# Shaping a minibinder for a FAS1-like dehydratase domain

A tryptophan on one of the target's helices marks this binding site, which also takes in a strand edge and a cluster of aromatic side chains. The target is a bacterial FAS1-like dehydratase domain-containing protein, and the binder has 73 residues. All structures and effects here come from computation rather than experiment.

Target sequence: MLVMGTLYEDRLRQHIGNESEPIEAVDAVCPQMIRHWVEIMEDRNPAYSDPEWAGTSRHGGLVAPGSMMQVWSMAPHWPERPLPDLPFAPVDEALEEAGYTEIVATEQSQTITALAKVGEPVTFTVRLTDVSDSEHKTRLGEAYFVTFEYRFSDPRGDLLGTQSFTYMRYRPQTEDTEEPAA

Starting binder: MLEVTRDREKNELTIEARFDPELEAKIEKRAEKHGISVEAISSGKPSVEELLKILAPVLAEMTREAIDEFERE

Structure prediction before any mutation:
């Protein structure tokens, strides 16, 4: 493996700032998806389920919970989605091929700016925002951290919100050693 | 750590999660309540997209009250 070290990190980090083309969510915001979500969450907020209340609210009509934001980016389980590779995929593939085969989420930040309205499509982009500049020792093993951001927009181009996600790919430590690299 | 912050000037709500051991334990407990096996997640080596799919409903449940307050008004 010739690519461990500063040159390896530079090749991973060259992808920082890459952003997808706009992607239209598979489904427009529909009441059936919202009802399923609120039933699972046991959420009684009338903005999501009561058209009369929602119509007189600041929303002006039924809206999806802001917590459903990530739902709008999900591909159908079947058939296989034909969506393009996301900007973090080359980094993720390179790390996995280099032996960082384990994965865990480390941080997430979501900002809700406006709520998606029933009947409207949602569009999103994904941008790779960071890859760590070195290998880090963590309690789980040697790791690289990857951060990307989803941005969700309504049909007028106005921002609904963002979701930034950081995960690490790591090599697990063996059970009989937790020594520092020296 | 799970933190919810309201920006009243922009009328925005920010939810920040750092998946330290305490938060991970809470997530695991709630995931099991919804029939999501934590062992299957760990031993299955999920994709990034699978991680997002698993975390979204759990984090939403954990922040429901704060989000409802923000969005109802």
């Amino acid at each position: 493996m010739l690519v461990m070290g500063t040159l390896y990190e530079d090749r991973l980090r060259q992808h920082i700032g890459n952003e997808s083309e706009p992607i239209e969510a598979v489904d427009a915001v529909c009441p059936q998806m919202i009802r399923h979500w609120v039933e699972i969450m046991e959420d009684r907020n009338p903005a999501y389920s009561d058209p009369e209340w929602a119509g007189t609210s600041r929303h002006g009509g039924l809206v999806a919970p802001g917590s459903m934001m990530q739902v709008w980016s999900m591909a159908p389980h079947w058939p296989e989605r034909p969506l393009p590779d996301l900007p973090f995929a080359p980094v993720d593939e390179a790390l996995e091929e280099a032996g960082y085969t384990e994965i865990v989420a480390t941080e997430q930040s979501q900002t809700i700016t406006a709520l998606a309205k029933v009947g409207e499509p949602v569009t999103f982009t994904v941008r790779l925002t960071d890859v760590s500049d070195s290998e880090h020792k963590t309690r789980l093993g040697e790791a690289y951290f990857v951060t990307f951001e989803y941005r969700f927009s309504d049909p007028r181009g106005d921002l609904l919100g963002t979701q930034s996600f950081t995960y690490m790919r790591y090599r697990p430590q063996t059970e009989d050693t937790e020594e520092p690299a020296a | 750590m799970l933190e919810v912050t309201r920006d009243r000037e922009k009328n925005e709500l920010t939810i920040e999660a750092r998946f330290d051991p305490e938060l991970e334990a809470k997530i695991e407990k709630r995931a099991e309540k919804h029939g999501i096996s934590v062992e299957a997640i760990s031993s299955g080596k999920p994709s990034v997209e699978e991680l997002l799919k698993i975390l979204a409903p759990v984090l939403a449940e954990m922040t429901r009250e704060a989000i409802d307050e923000f969005e109802r008004e």

Each mutant is compared with the parent sequence, the best design up to that point. Substitutions always belong to the binder.

## L55F, L59I, E61L

How do these three substitutions in helix 3 fare?

Prediction: They are expected to reduce affinity and are discarded. L55 rests on target F165, whereas F55 meets target A105 instead. L61 adds target I40, apparently too little to compensate, and position 59 still only grazes the target.

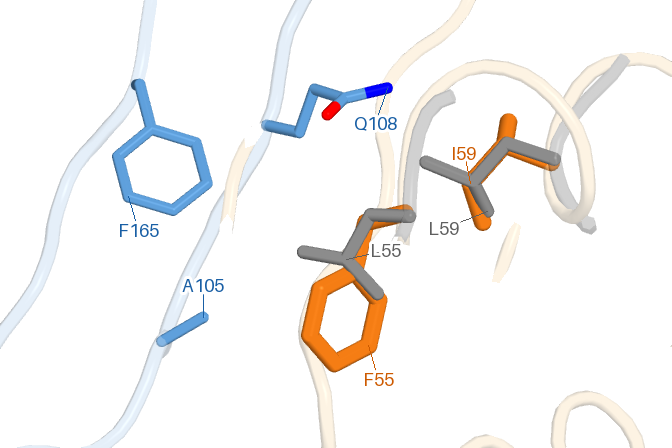
L55F and L59I, with old side chains gray, new ones orange, and target A105, Q108 and F165 blue. Throughout, dashed lines are the polar contacts of just the one model drawn; the text follows the consensus of the predictions, so the two can differ.

## V48I, K53R, E71D

Do conservative changes along helix 3 matter?

Prediction: The set is predicted to be beneficial and gives the new parent sequence. I48 keeps target F88, F148 and Y167, and its extra carbon extends the packing to D92 and I103. R53 adds hydrogen bonds to target H77 and the A75 backbone, while D71 preserves glutamate's hydrogen bonds. Their contributions cannot be separated.

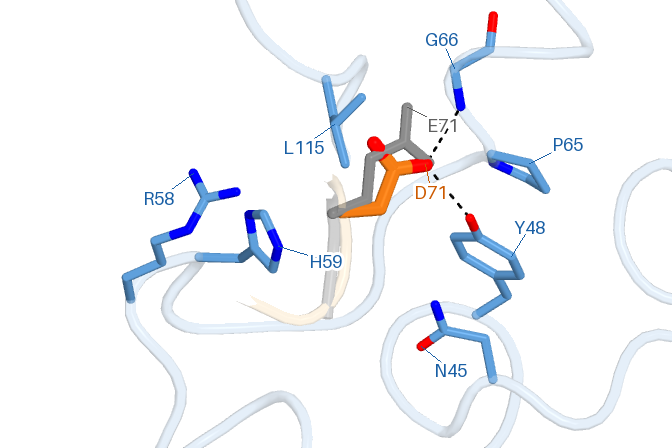
E71D with target Y48, H59, G66 and L115.

## L13I, L59F, E73K

What follows from altering strand 2, helix 3 and the tail?

Prediction: Affinity is expected to fall, so the parent sequence stays. I13 and K73 keep the old contacts, and F59 settles against target Q108 and Q110. However, binder F19 loses Q108, possibly displaced by the new ring, and R53 loses packing against target H77.

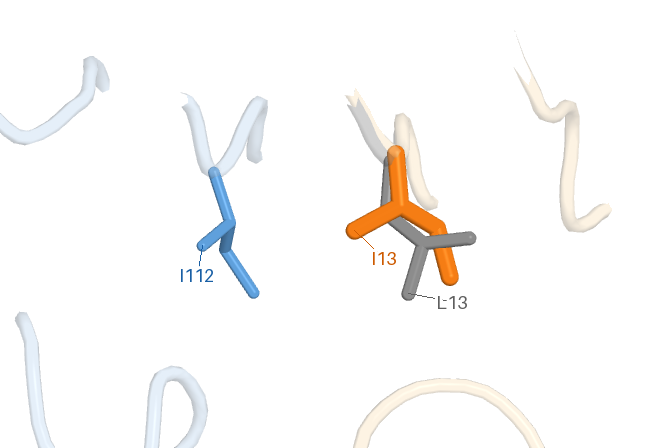
L13I beside target I112.

## N11L, K45E, D68N, F70Y

What happens when the changes include a charge reversal?

Prediction: This mutant is predicted to be strongly deleterious and is dropped. Loop residue K45 lies against target E102, but E45 has no lasting contact, plausibly through repulsion. New hydrogen bonds from N68 to target D43, and from Y70 to the target's strand backbone, do not rescue it. Position 11 stays peripheral.

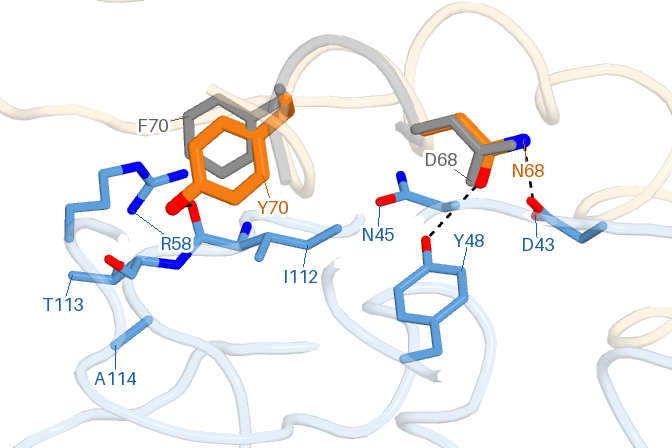
F70Y and D68N with target D43, Y48, I112 and T113.

## G44H, P57M, I67Y, D68R

How does the interface respond to four larger side chains?

Prediction: They are expected to reduce affinity sharply and are rejected. In the parent sequence, I67 fits against target G66, S67 and I112, D68 hydrogen-bonds to target Y48, and G44 pairs with the target's I103 backbone. The mutant cannot be placed reliably, so crowding is only a guess.

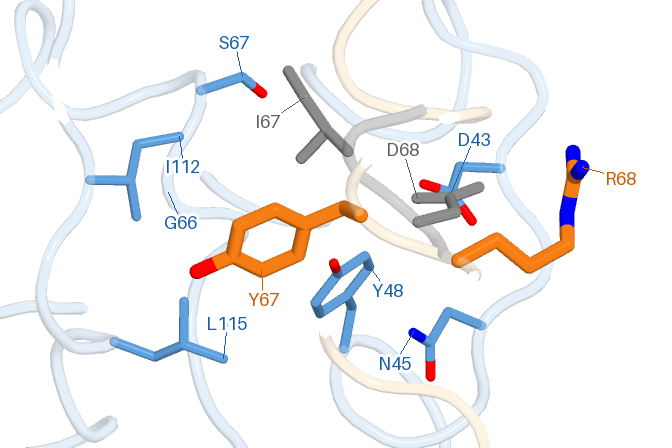
I67Y and D68R with target Y48, G66, S67 and I112.

## L13F, F19Q, L52M

What comes of adding one aromatic ring and removing another?

Prediction: A large loss of affinity is expected, and nothing is kept. F19 covers target A105 through Q108, whereas Q19 holds only T106. F13 also loses packing against target I112. These losses may outweigh M52's added contact with target F148.

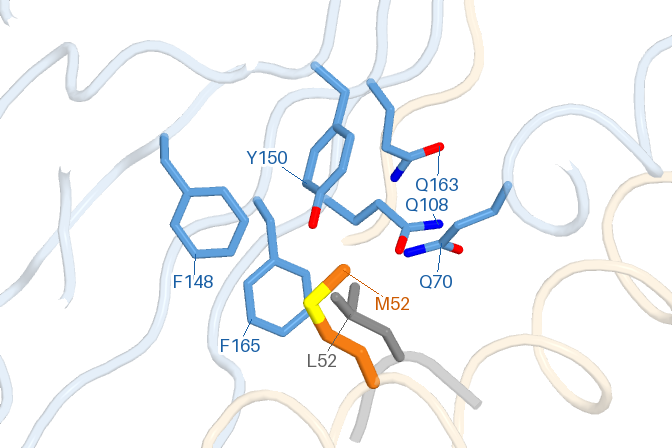
L52M near target F148, Y150 and F165.

## P46I, I48M, R64K

How do changes to helix 3 and its preceding loop combine?

Prediction: They are predicted to be deleterious, leaving the parent sequence in place. M48 gains target F165 but loses F88 and D92, and I46 only brushes target I103. K64 lacks arginine's hydrogen bonds to the target backbone at M41 and E42, which may loosen the helix.

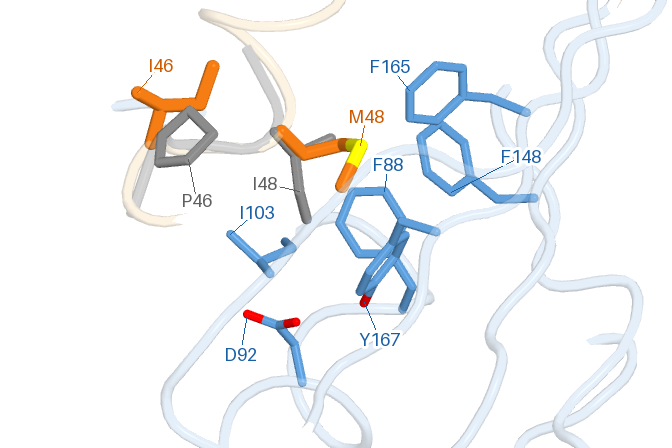
I48M and P46I with target F88, I103 and F165.

## E16I, P46Q, L55A

What does redistributing hydrophobic side chains do?

Prediction: It is expected to reduce affinity greatly, and the mutant is set aside. I16 gains target E107, but Q46 and A55 lose hold of target I103 and F165, respectively. Alanine is probably too short to replace leucine there.

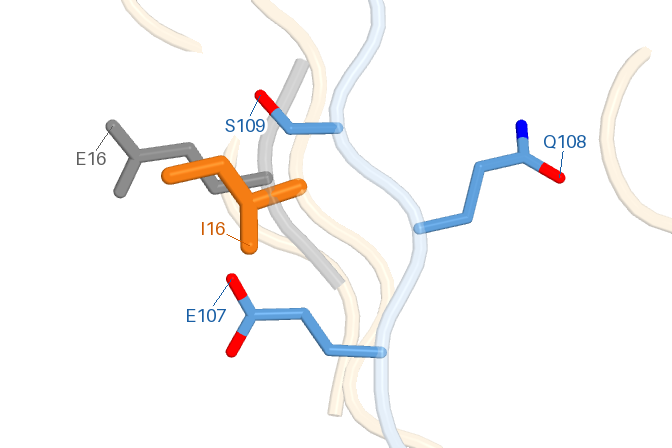
E16I beside target E107, Q108 and S109.

## S37D, L52Q, A56L, R64Q

What if helix 3 gives up one leucine and acquires another?

Prediction: The combination is expected to enhance affinity and becomes the parent sequence. Q52 retains leucine's packing while its amide hydrogen-bonds to target Q70 and Y150. Where A56 meets only target Q70, L56 reaches the hydrophobic W37, V71 and M74. Q64 keeps the bond to the target's M41 backbone, and D37 makes no lasting contact. Positions 52 and 56 offer likely explanations, though neither is tested alone.

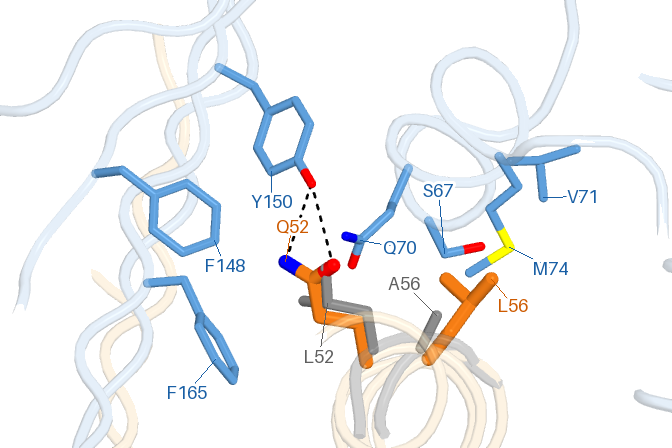
L52Q and A56L with target Q70, V71, M74 and Y150.

## R18A, I48L, I67L

Can leucines replace two isoleucines while an arginine is trimmed?

Prediction: The result is predicted to be deleterious and is not retained. L48 gains target I103 but loses D92, F148 and F165. L67 loses target G66 and I112, and A18 hardly reaches target E107. Side-chain branching may therefore matter alongside hydrophobicity.

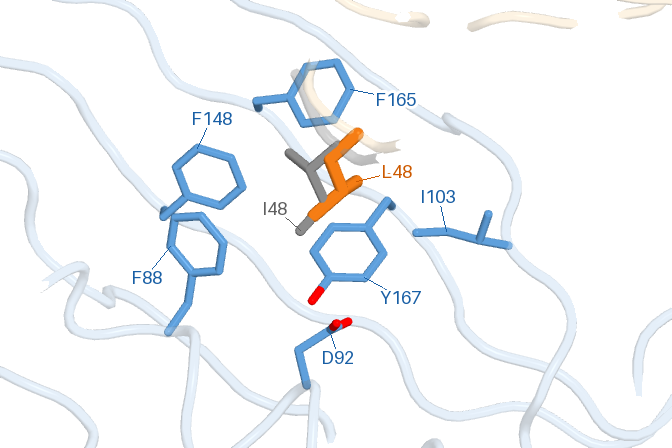
I48L among target F88, I103, F148 and Y167.

## H34Y, P46G, E61D

What is the effect of changing helix 1, the loop and helix 3?

Prediction: Affinity is expected to rise, and all three substitutions carry forward. Y34 lies against target I40 and M41, which histidine only skims. G46 gives up proline's packing, but binder G44 makes a backbone hydrogen bond with target I103, perhaps helped by a more flexible loop. Position 61 remains marginal.

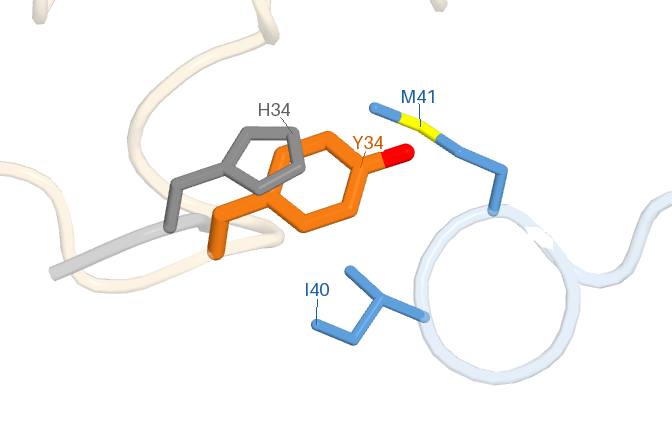
H34Y beside target I40 and M41.

## E12D, G46P, L55N

What happens when proline returns alongside two polar substitutions?

Prediction: This is expected to reduce affinity, so the parent sequence stands. P46 regains target I103, but the G44 backbone bond disappears. The shorter D12 loses its hydrogen bond to target T113, and N55 abandons leucine's light contact with target A105 and F165.

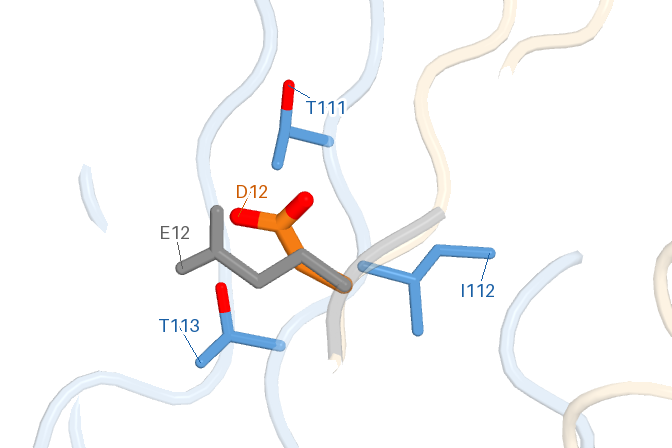
E12D near target T111, I112 and T113.

## A17V, Q52S, E73R

How does a mutant with a smaller polar residue at 52 fare?

Prediction: It is predicted to be strongly deleterious and is discarded. Serine seems too short, losing glutamine's contact with target Q70 and hydrogen bond to Y150. The binder loop also loses its links to target E102 and I103. V17 adds packing against target Q108, and R73 keeps the existing backbone bond.

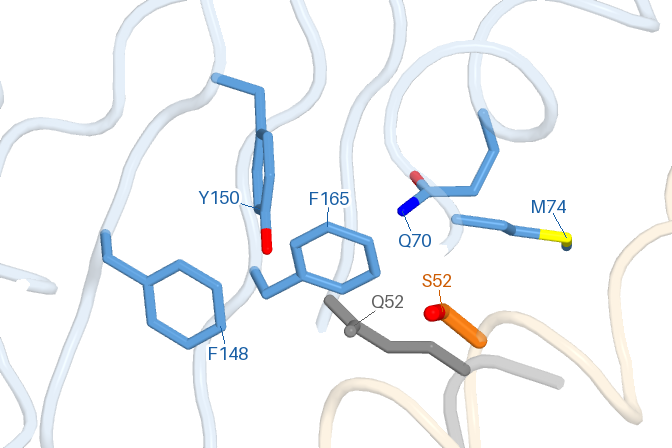
Q52S with target Q70, Y150 and F165.

## L13Y, I15L, Q52M, L59Y

What do two tyrosines, a leucine and a methionine bring?

Prediction: A steep drop in affinity is expected, and none is kept. M52 lies against the target's aromatics but cannot reproduce the Y150 hydrogen bond. Packing against target I112 passes from position 13 to 15, and Y59 gains target Q108. Elsewhere, K45's salt bridge and Q64's hydrogen bond vanish, so lost polar contacts may be responsible.

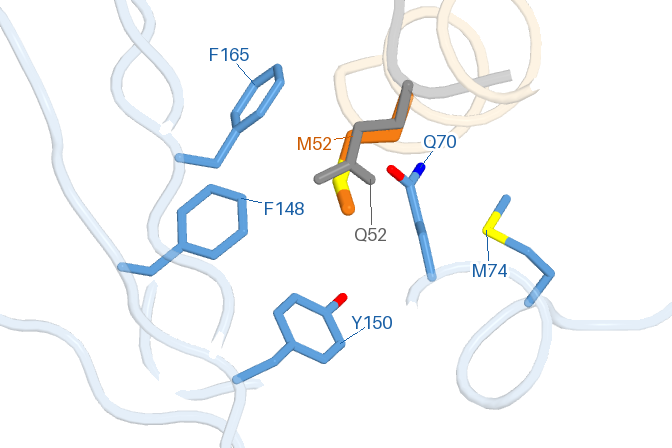
Q52M with target Q70, F148, Y150 and F165.

## E16G, A17T, E24Y, I48L

How does leucine at 48 do in different company?

Prediction: The mutant is predicted to be deleterious and is dropped. L48 adds target F165, T17 adds packing against target Q108, and Y24 engages target V104 and A105. These gains do not explain the outcome. Glycine may destabilize strand 2, and binder K45 and Q52 each lose some packing.

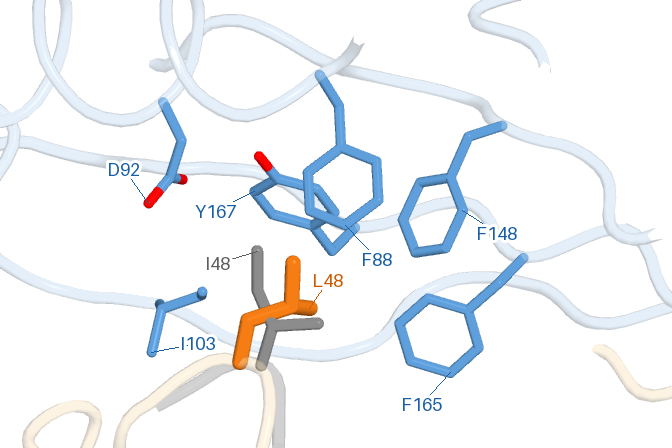
I48L with target F88, F148, F165 and Y167.

## E12D, Q52Y, P57L, Q64D

What results when both glutamines in helix 3 are among the changes?

Prediction: The set is expected to reduce affinity markedly and is rejected. Y52 touches target F148 and Y150 without glutamine's hydrogen bond. D64 loses the bond to the target's M41 backbone and brings negative charge near D43, a likely repulsion. L57 has no lasting contact, while D12 keeps its bond to target T113.

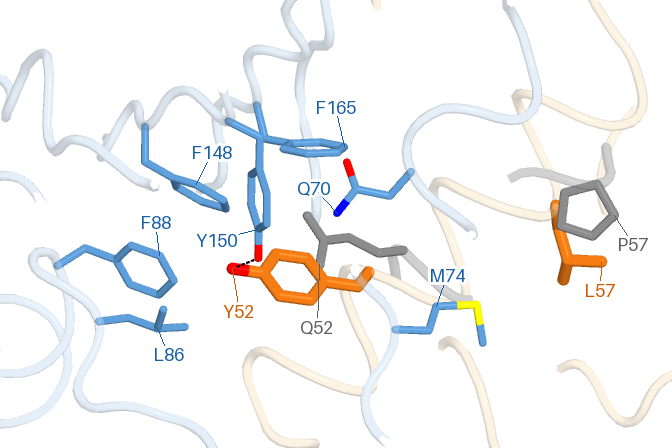
Q52Y and P57L with target Q70, F148 and Y150.

## The final design

The best design combines H34Y, S37D, P46G, V48I, L52Q, K53R, A56L, E61D, R64Q and E71D. It is predicted to be far better than the starting binder, with a confidently modelled interface.

Final binder: MLEVTRDREKNELTIEARFDPELEAKIEKRAEKYGIDVEAISSGKGSIEELQRILLPVLADMTQEAIDEFDRE

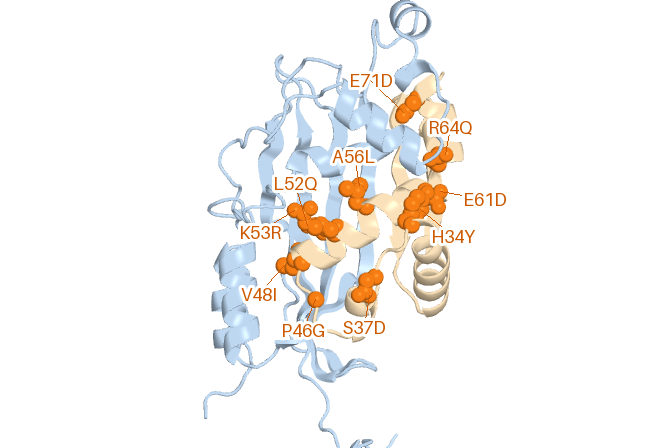
The final complex, with the target pale blue, the binder pale orange and substituted side chains as orange spheres.

## What this target wants

The predictions favor a binder strand that pairs, through positions 13, 15, 17 and 19, with the target backbone from I112 to T106, with F19 lying across that edge. Along helix 3, they favor isoleucine at 48 in the aromatic cluster, glutamine at 52 to hydrogen-bond with target Y150, leucines at 55 and 56, and isoleucine at 67. Position 64 suits a donor that reaches the target's M41 backbone, while D68 and D71 bond to target Y48. Binder Y34 covers target I40 and M41, and K45 pairs with target E102.

The predictions disfavor acidic residues at 45 or 64, serine, methionine or tyrosine at 52, and replacing L13, F19 or L55. Because every mutant carries several substitutions, each of these preferences remains an inference.